The surface covered by this binder was mostly a stretch of β-sheet on a YbjN domain-containing protein from Flavobacteriaceae, with aromatic and aliphatic side chains bordered by charged ones. All structures and binding effects described here were computed, and none was measured.

Target sequence: MNNKEIAAELSKLNNIRIVDDNPGYWVILLENFQLHIITDEKANRMRIICPIKDTSDLKKNQLKEAMQAHFHKALDTKYAIYDERIWSVYTHYLKELTAEMFLDAISQVFHGANNFGDSYSSSNLFFSAGDT

Starting minibinder, 94 residues: SSDYVLLVQRAFARNPDATPEEAVAAANRYLWDNPGLAIEAAGAGSRAADLTPEEQAEYRERGRRVEAIEDRLEAEHPGLSDDELMRRVRREYN

Predicted starting complex, target first:
């Protein structure tokens, strides 16, 4: 993809609010989460990041649980600490990124952020009731 | 104003011959390295690539003010991270 193709894909989404719309820098609202989409066309990189909470608000075991989640639950995302915050993060090459991969990355970053402190999952496929 | 607009203004001051596209690219590169600045900037809605020559000149002038504040704060607080420095610049500029 390039910056024009990213802007076009975002404009098609009905479940988001675009609050910043600049070439190479977008901010979207998905429910109560702000996702920041940053590209560097020259370096061929794209990043989607979502702030979760200040590190001062973390409970004793949450960093260990987040690290454990990276193996099976975070999928293509990671939790990261930066600027005294914990973030849900996705990074990929920009040119090789497809529209399907881009939309999936938005979903994974959102679910990772929303499920922090609970399932720590970037997937939306979990059922709470055992055999269902 | 948002941190994103301040970064574009700063980019114009740092390179007076920059096109709007070059200034936006420099601001995006800085934000890539310092993403904490963007959280408080949400909803600014600036389209710096669409600036007229008169608006570009205004951004250069404002960028000089941003750099002057930045240089002073660096001298007063030499141990600040880039994120914290620019947060203080924004608070003082606004």
């Amino acid at each position: 993809m390039n910056n024009k193709e990213i802007a076009a894909e975002l404009s098609k989404l009905n479940n988001i609010r675009i609050v910043d719309d600049n070439p190479g820098y977008w901010v979207i609202l998905l429910e109560n989460f702000q996702l920041h989409i940053i590209t560097d066309e020259k370096a061929n990189r794209m990043r989607i990041i979502c702030p979760i909470k200040d590190t001062s608000d973390l409970k004793k075991n949450q960093l260990k649980e987040a690290m454990q989640a990276h193996f099976h639950k975070a999928l293509d995302t990671k939790y990261a600490i930066y600027d005294e915050r914990i973030w849900s993060v996705y990074t990929h090459y920009l040119k090789e990124l497809t529209a399907e991969m881009f939309l999936d990355a938005i979903s994974q970053v959102f679910h990772g952020a929303n499920n922090f402190g609970d399932s720590y999952s970037s997937s939306n496929l979990f059922f709470s009731a055992g055999d269902t | 104003s948002s941190d994103y607009v301040l970064l574009v203004q700063r980019a114009f001051a740092r390179n007076p011959d920059a096109t709007p596209e070059e200034a936006v690219a420099a601001a995006n590169r800085y934000l890539w390295d310092n993403p904490g600045l963007a959280i408080e900037a949400a909803g600014a809605g600036s389209r710096a690539a669409d600036l007229t020559p008169e608006e570009q000149a205004e951004y250069r002038e404002r960028g000089r003010r941003v750099e002057a504040i930045e240089d002073r704060l660096e001298a007063e607080h030499p141990g600040l991270s880039d994120d914290e420095l620019m947060r203080r610049v924004r608070r003082e500029y606004n």

Initially, binder Y4 and L31 leaned on target Y25, while binder W32 (helix 2) and I39 (helix 3) rested on the sheet. The loop after helix 3 ran along target D20 to N22. Each mutant was built on the current lead, meaning the best design so far, and compared with it.

L31V/A41G/G43I was predicted to diminish binding. In the starting binder, L31 had touched target Y25, A41 had grazed target D20, and the G43 backbone had hydrogen-bonded to that aspartate. The mutant could not be placed reliably, and no single mutation could be blamed.

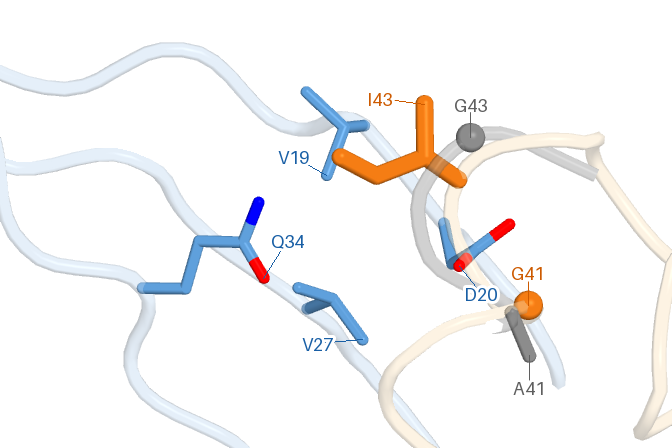
G43I and A41G overlaid on the earlier pose near target V19, D20, V27 and Q34, with old side chains gray, new ones orange and target residues blue. These views use one predicted model apiece and draw its polar contacts as dashes; only those that persist from model to model count as bonds in the text.

With S2N/I39P/G43S, predicted affinity decreased. Binder S2 had made no lasting contact, but I39 had sat against target P51, R85 and W87. Proline may have disturbed helix 3, or serine the loop, though no dependable binding mode emerged to check either idea.

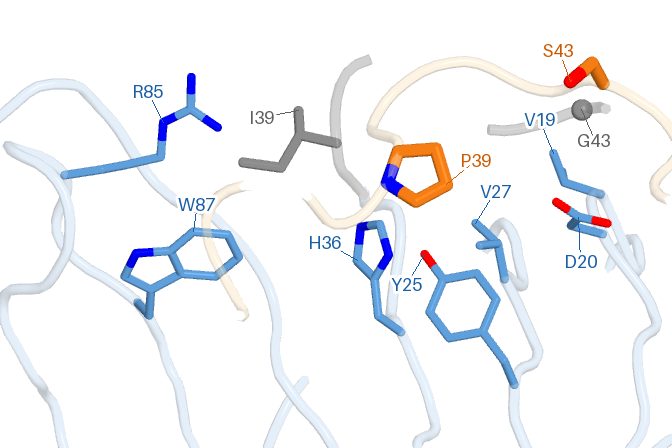
I39P and G43S, with target D20, Y25, R85 and W87.

R47L was predicted to boost binding greatly and became the current lead. This loop position traded a salt bridge with target D21 for a backbone hydrogen bond to target N22. Binder G45 also gained a backbone bond to N22, while binder S46 switched from N22 to the D21 backbone. The benefit plausibly came from the loop settling better along the strand.

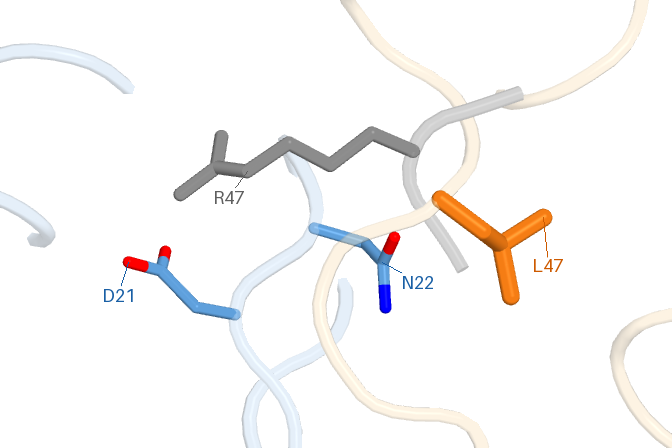
R47L beside target D21 and N22.

The modelled interaction got stronger with W32F/A38V/D83E, and all three were carried forward. Binder F32 kept tryptophan's contacts with target I38, R45, M46 and R47, including the backbone bond to R47. Binder V38 lost alanine's backbone bond to target Y25 but reached beyond H36 to I49 and W87. In helix 5, E83 preserved a hydrogen bond to target Y82. Better hydrophobic filling by valine was an attractive explanation, but this mutant did not isolate it.

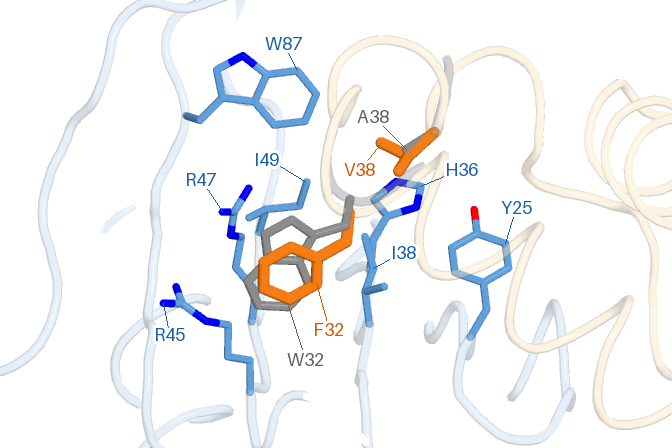
W32F and A38V among target H36, I38, R47, I49 and W87.

E40G was expected to reduce affinity. Neither residue held a steady contact with the target, so the interface offered no explanation. Glycine's flexibility may have destabilized helix 3, which carried binder V38 and I39.

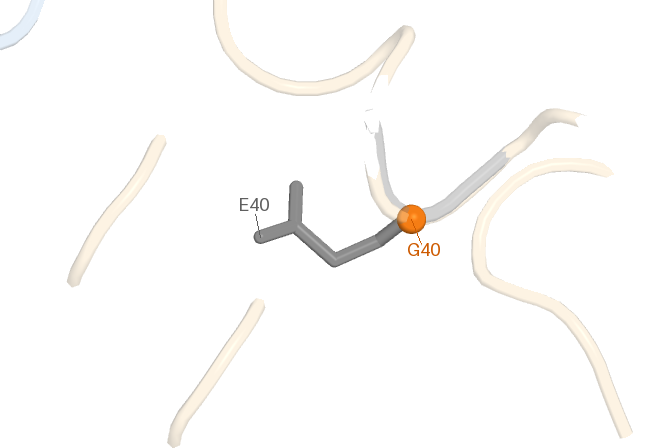
E40G, with no target residue near enough to draw.

Predicted affinity decreased sharply for Y4V. The tyrosine in helix 1 had lain against target N22 and Y25, and without it the complex had no trustworthy arrangement. A short, branched valine probably could not span the distance covered by the ring.

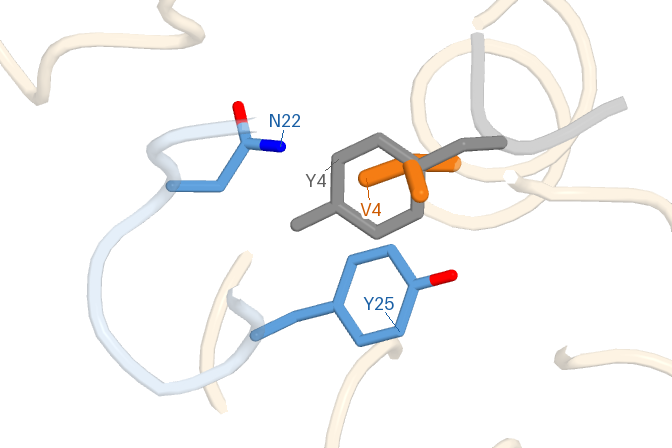
Y4V next to target N22 and Y25.

V38L made the modelled interaction much weaker. Leucine kept target H36 and I49 and added target Y25 and I38, with a backbone bond to Y25, but lost W87. Touching more residues need not mean fitting better, and the longer side chain may have shifted how helix 3 sat.

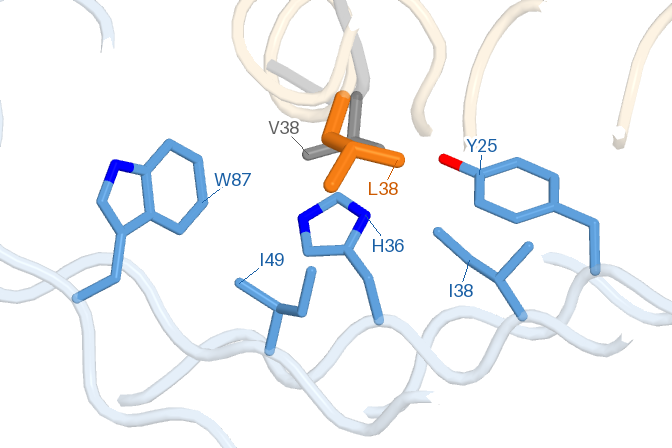
V38L among target Y25, H36, I38, I49 and W87.

D3T was expected to enhance affinity, so it joined the current lead. Neither side chain engaged the target consistently, and the only new feature was binder R29 lying near the similarly charged target R45, which hardly explained a gain. An indirect effect on helix 1 and neighboring Y4 was possible.

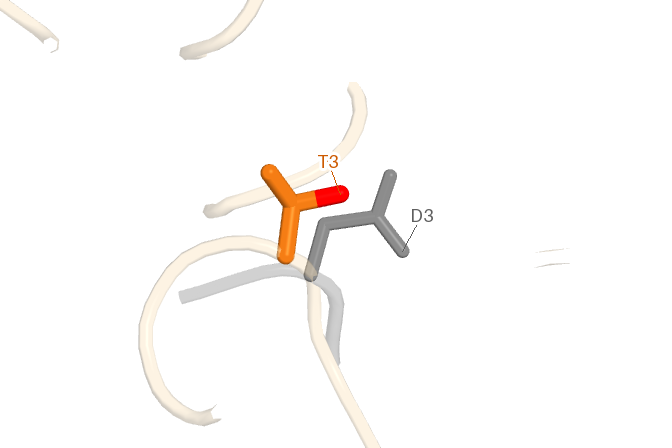
D3T, with no target residue within drawing range.

I39R was predicted to diminish binding. Arginine still lay against target P51, R85 and W87, but brought its positive charge close to R85. That repulsion may have cost more than was recovered as binder R87 moved away from R85 and binder V38 gained a backbone bond to target Y25.

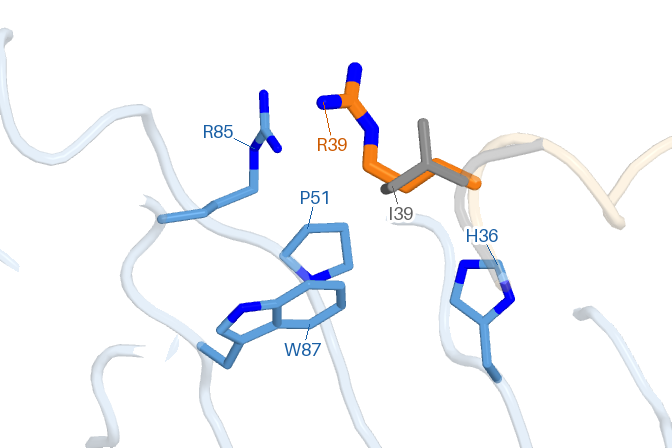
I39R with target H36, P51, R85 and W87.

For L31K/A41S/A44L, the modelled interaction got far weaker. Binder L31 and A41 had both nestled against target Y25, and the A44 backbone had bonded to target D20. The mutant docked differently, with K31 and S41 only skimming the target and L44 against target P51. Putting polar groups around Y25 was one possible cause, inseparable here from the loop change.

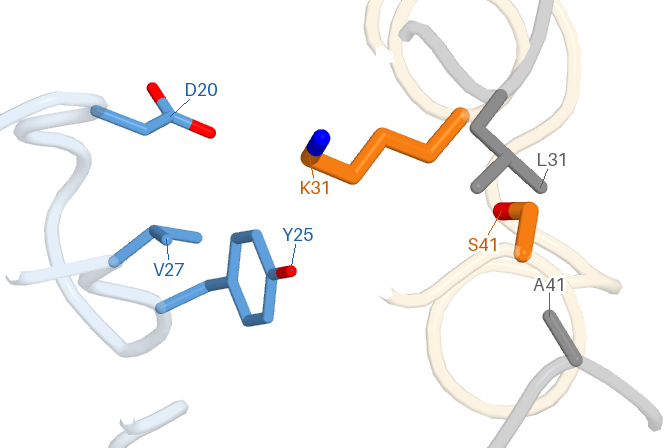
L31K and A41S near target D20, Y25 and V27, with the old binder overlaid on the new pose.

F32E/V38I/G45W was expected to reduce affinity severely, and it yielded no credible docking. It put a charge where a ring had covered target I38 and M46, enlarged the side chain facing target I49 and W87, and added bulk where glycine had bonded to target D20 and N22. Any of these could have contributed.

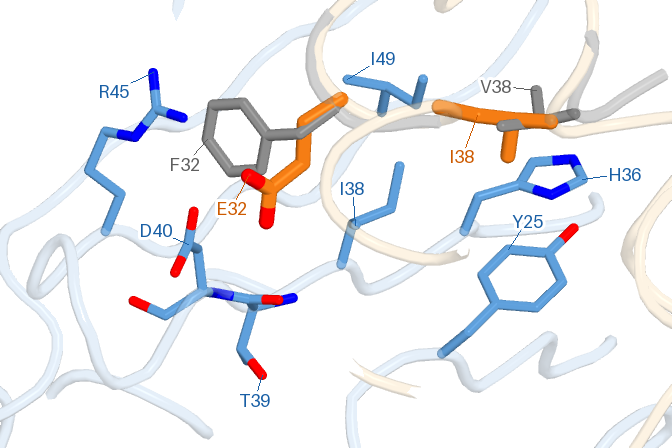
V38I and F32E overlaid on the earlier pose, with target H36, I38, D40, R45 and I49.

Predicted affinity decreased with V38S. Serine retained target H36 but let go of I49 and W87, and a new contact between binder L31 and target I38 apparently did not compensate. Together with leucine, this suggested a site suited to a nonpolar group of about valine's size.

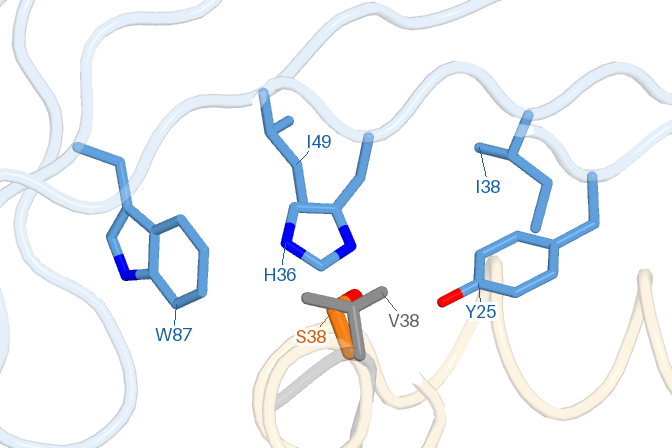
V38S facing target H36, I49 and W87.

I39P, now on its own, was predicted to diminish binding greatly. Proline kept target R85 and W87 but lost P51. Binder V38 also lost target W87, and both V38 and A42 formed backbone bonds to target Y25. These shifts were consistent with proline, which lacks a backbone NH, distorting helix 3.

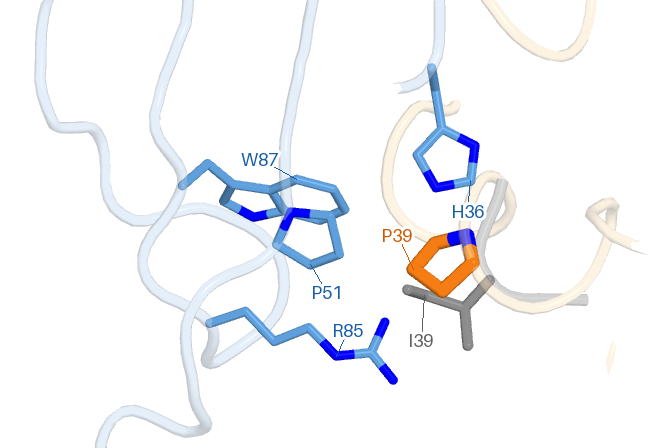
I39P alongside target H36, P51, R85 and W87.

A42N left the modelled interaction much weaker. This loop residue exchanged a nonpolar contact with target V27 for a hydrogen bond to target Q34. The bond presumably did not repay the cost of fitting a larger, polar group where a methyl had sat.

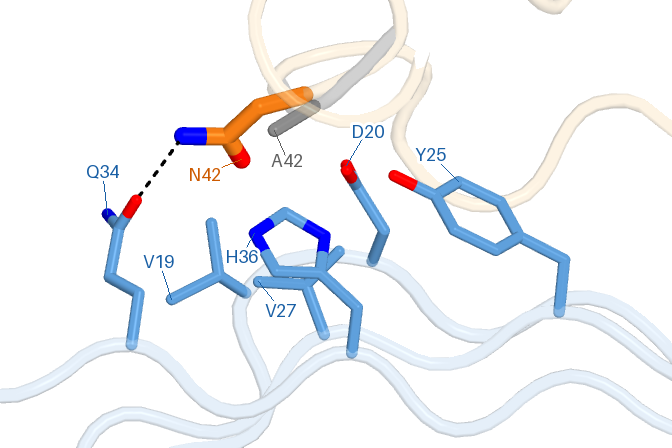
A42N near target Y25, V27, Q34 and H36.

D33E left predicted affinity essentially unchanged and was not kept. The helix 2 aspartate had formed a salt bridge with target R45, whereas glutamate merely brushed target Y82. Binder R29 also ceased to sit near R45, so either the bridge mattered little or the two effects cancelled.

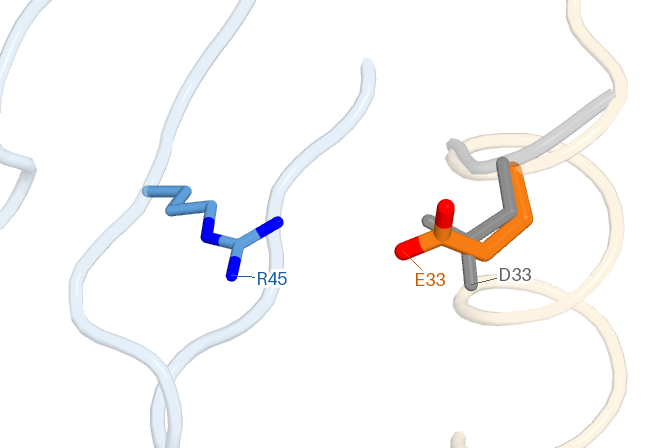
D33E beside target R45.

With S46Q, the modelled interaction stayed about the same, and the current lead kept serine. Glutamine gave up the hydrogen bond to the backbone of target D21 and only grazed D21 and N22, suggesting that this particular loop bond was dispensable.

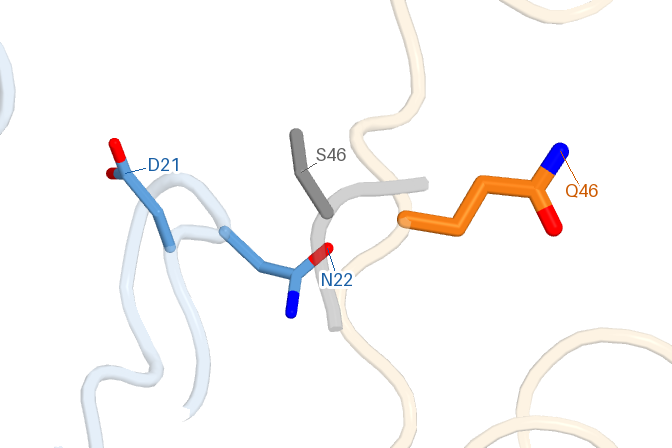
S46Q next to target D21 and N22.

R29Y was expected to reduce affinity. Tyrosine rested against target D40 but could not reproduce arginine's salt bridge to it. That pairing from helix 2 seemed to be worth the nearby positive charge of target R45.

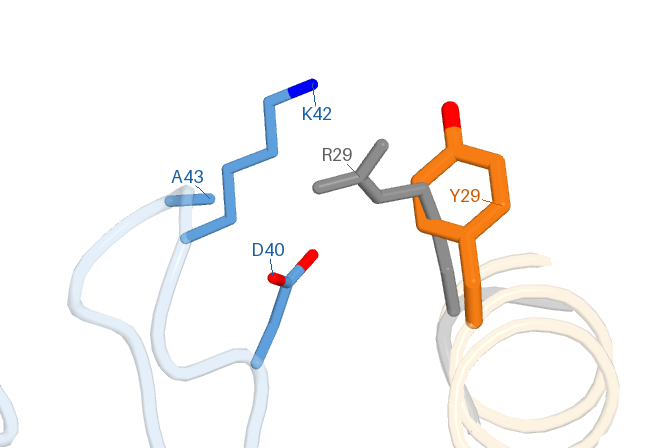
R29Y with target D40, K42 and A43.

Predicted affinity decreased steeply for R29T/F32V/A44V. Binder T29 lost the bridge to target D40. V32 kept target I38 and the backbone bond to R47, but no longer lay across R45, M46 and R47, while binder V44 retained its backbone bond to target D20. The lost contacts pointed toward helix 2, although the mutations' shares could not be separated.

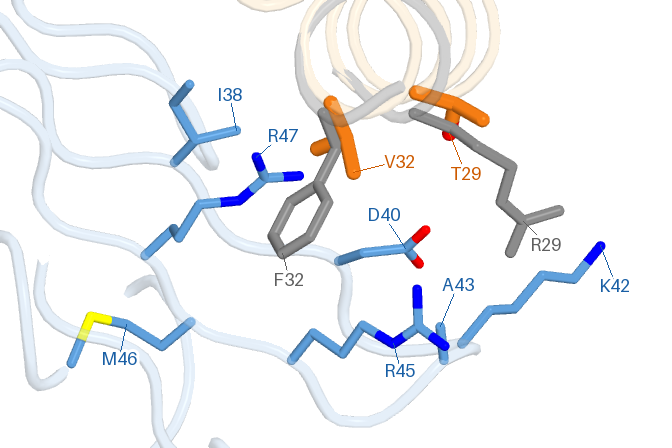
F32V and R29T among target I38, D40, R45, M46 and R47.

The best design overall carried D3T/W32F/A38V/R47L/D83E. It had a confidently modelled interface and was predicted to bind far better than the start.

Final sequence: SSTYVLLVQRAFARNPDATPEEAVAAANRYLFDNPGLVIEAAGAGSLAADLTPEEQAEYRERGRRVEAIEDRLEAEHPGLSDEELMRRVRREYN

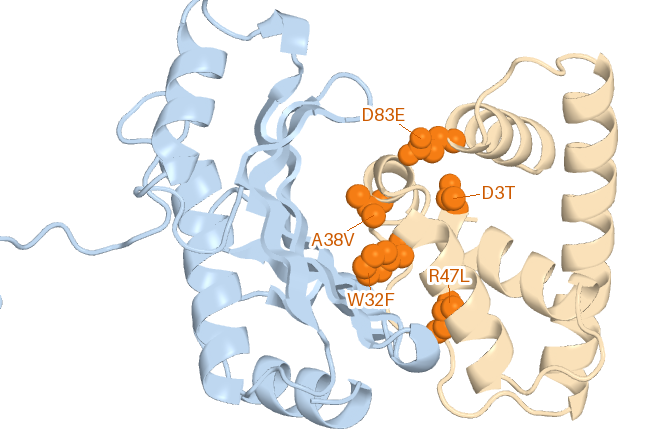
The whole final complex, with the target pale blue, the binder pale orange and side chains that differ from the start as orange spheres.

For this target, the predictions favored a closely fitted nonpolar center. On the binder, that meant an aromatic ring at 32 over target I38 and R45 to R47, valine at 38 against target H36, I49 and W87, and isoleucine at 39 reaching target P51. They also favored alanine at 42 on target V27 and tyrosine at 4 on target Y25, probably helped by nonpolar L31 and A41 of the binder. At the edges, the preferred design had arginine at 29 to pair with target D40, and a loop of small residues ending in L47 whose backbone bonded to target D20 and N22. Threonine at 3 helped for unclear reasons, while 33 and 46 tolerated the polar replacements tried.

The changes the predictions argued against were proline or glycine in helix 3, a positive charge at 39 beside target R85, a larger or polar side chain at 38 or 42, and trimming the aromatic residue at 4 or, less certainly, at 32.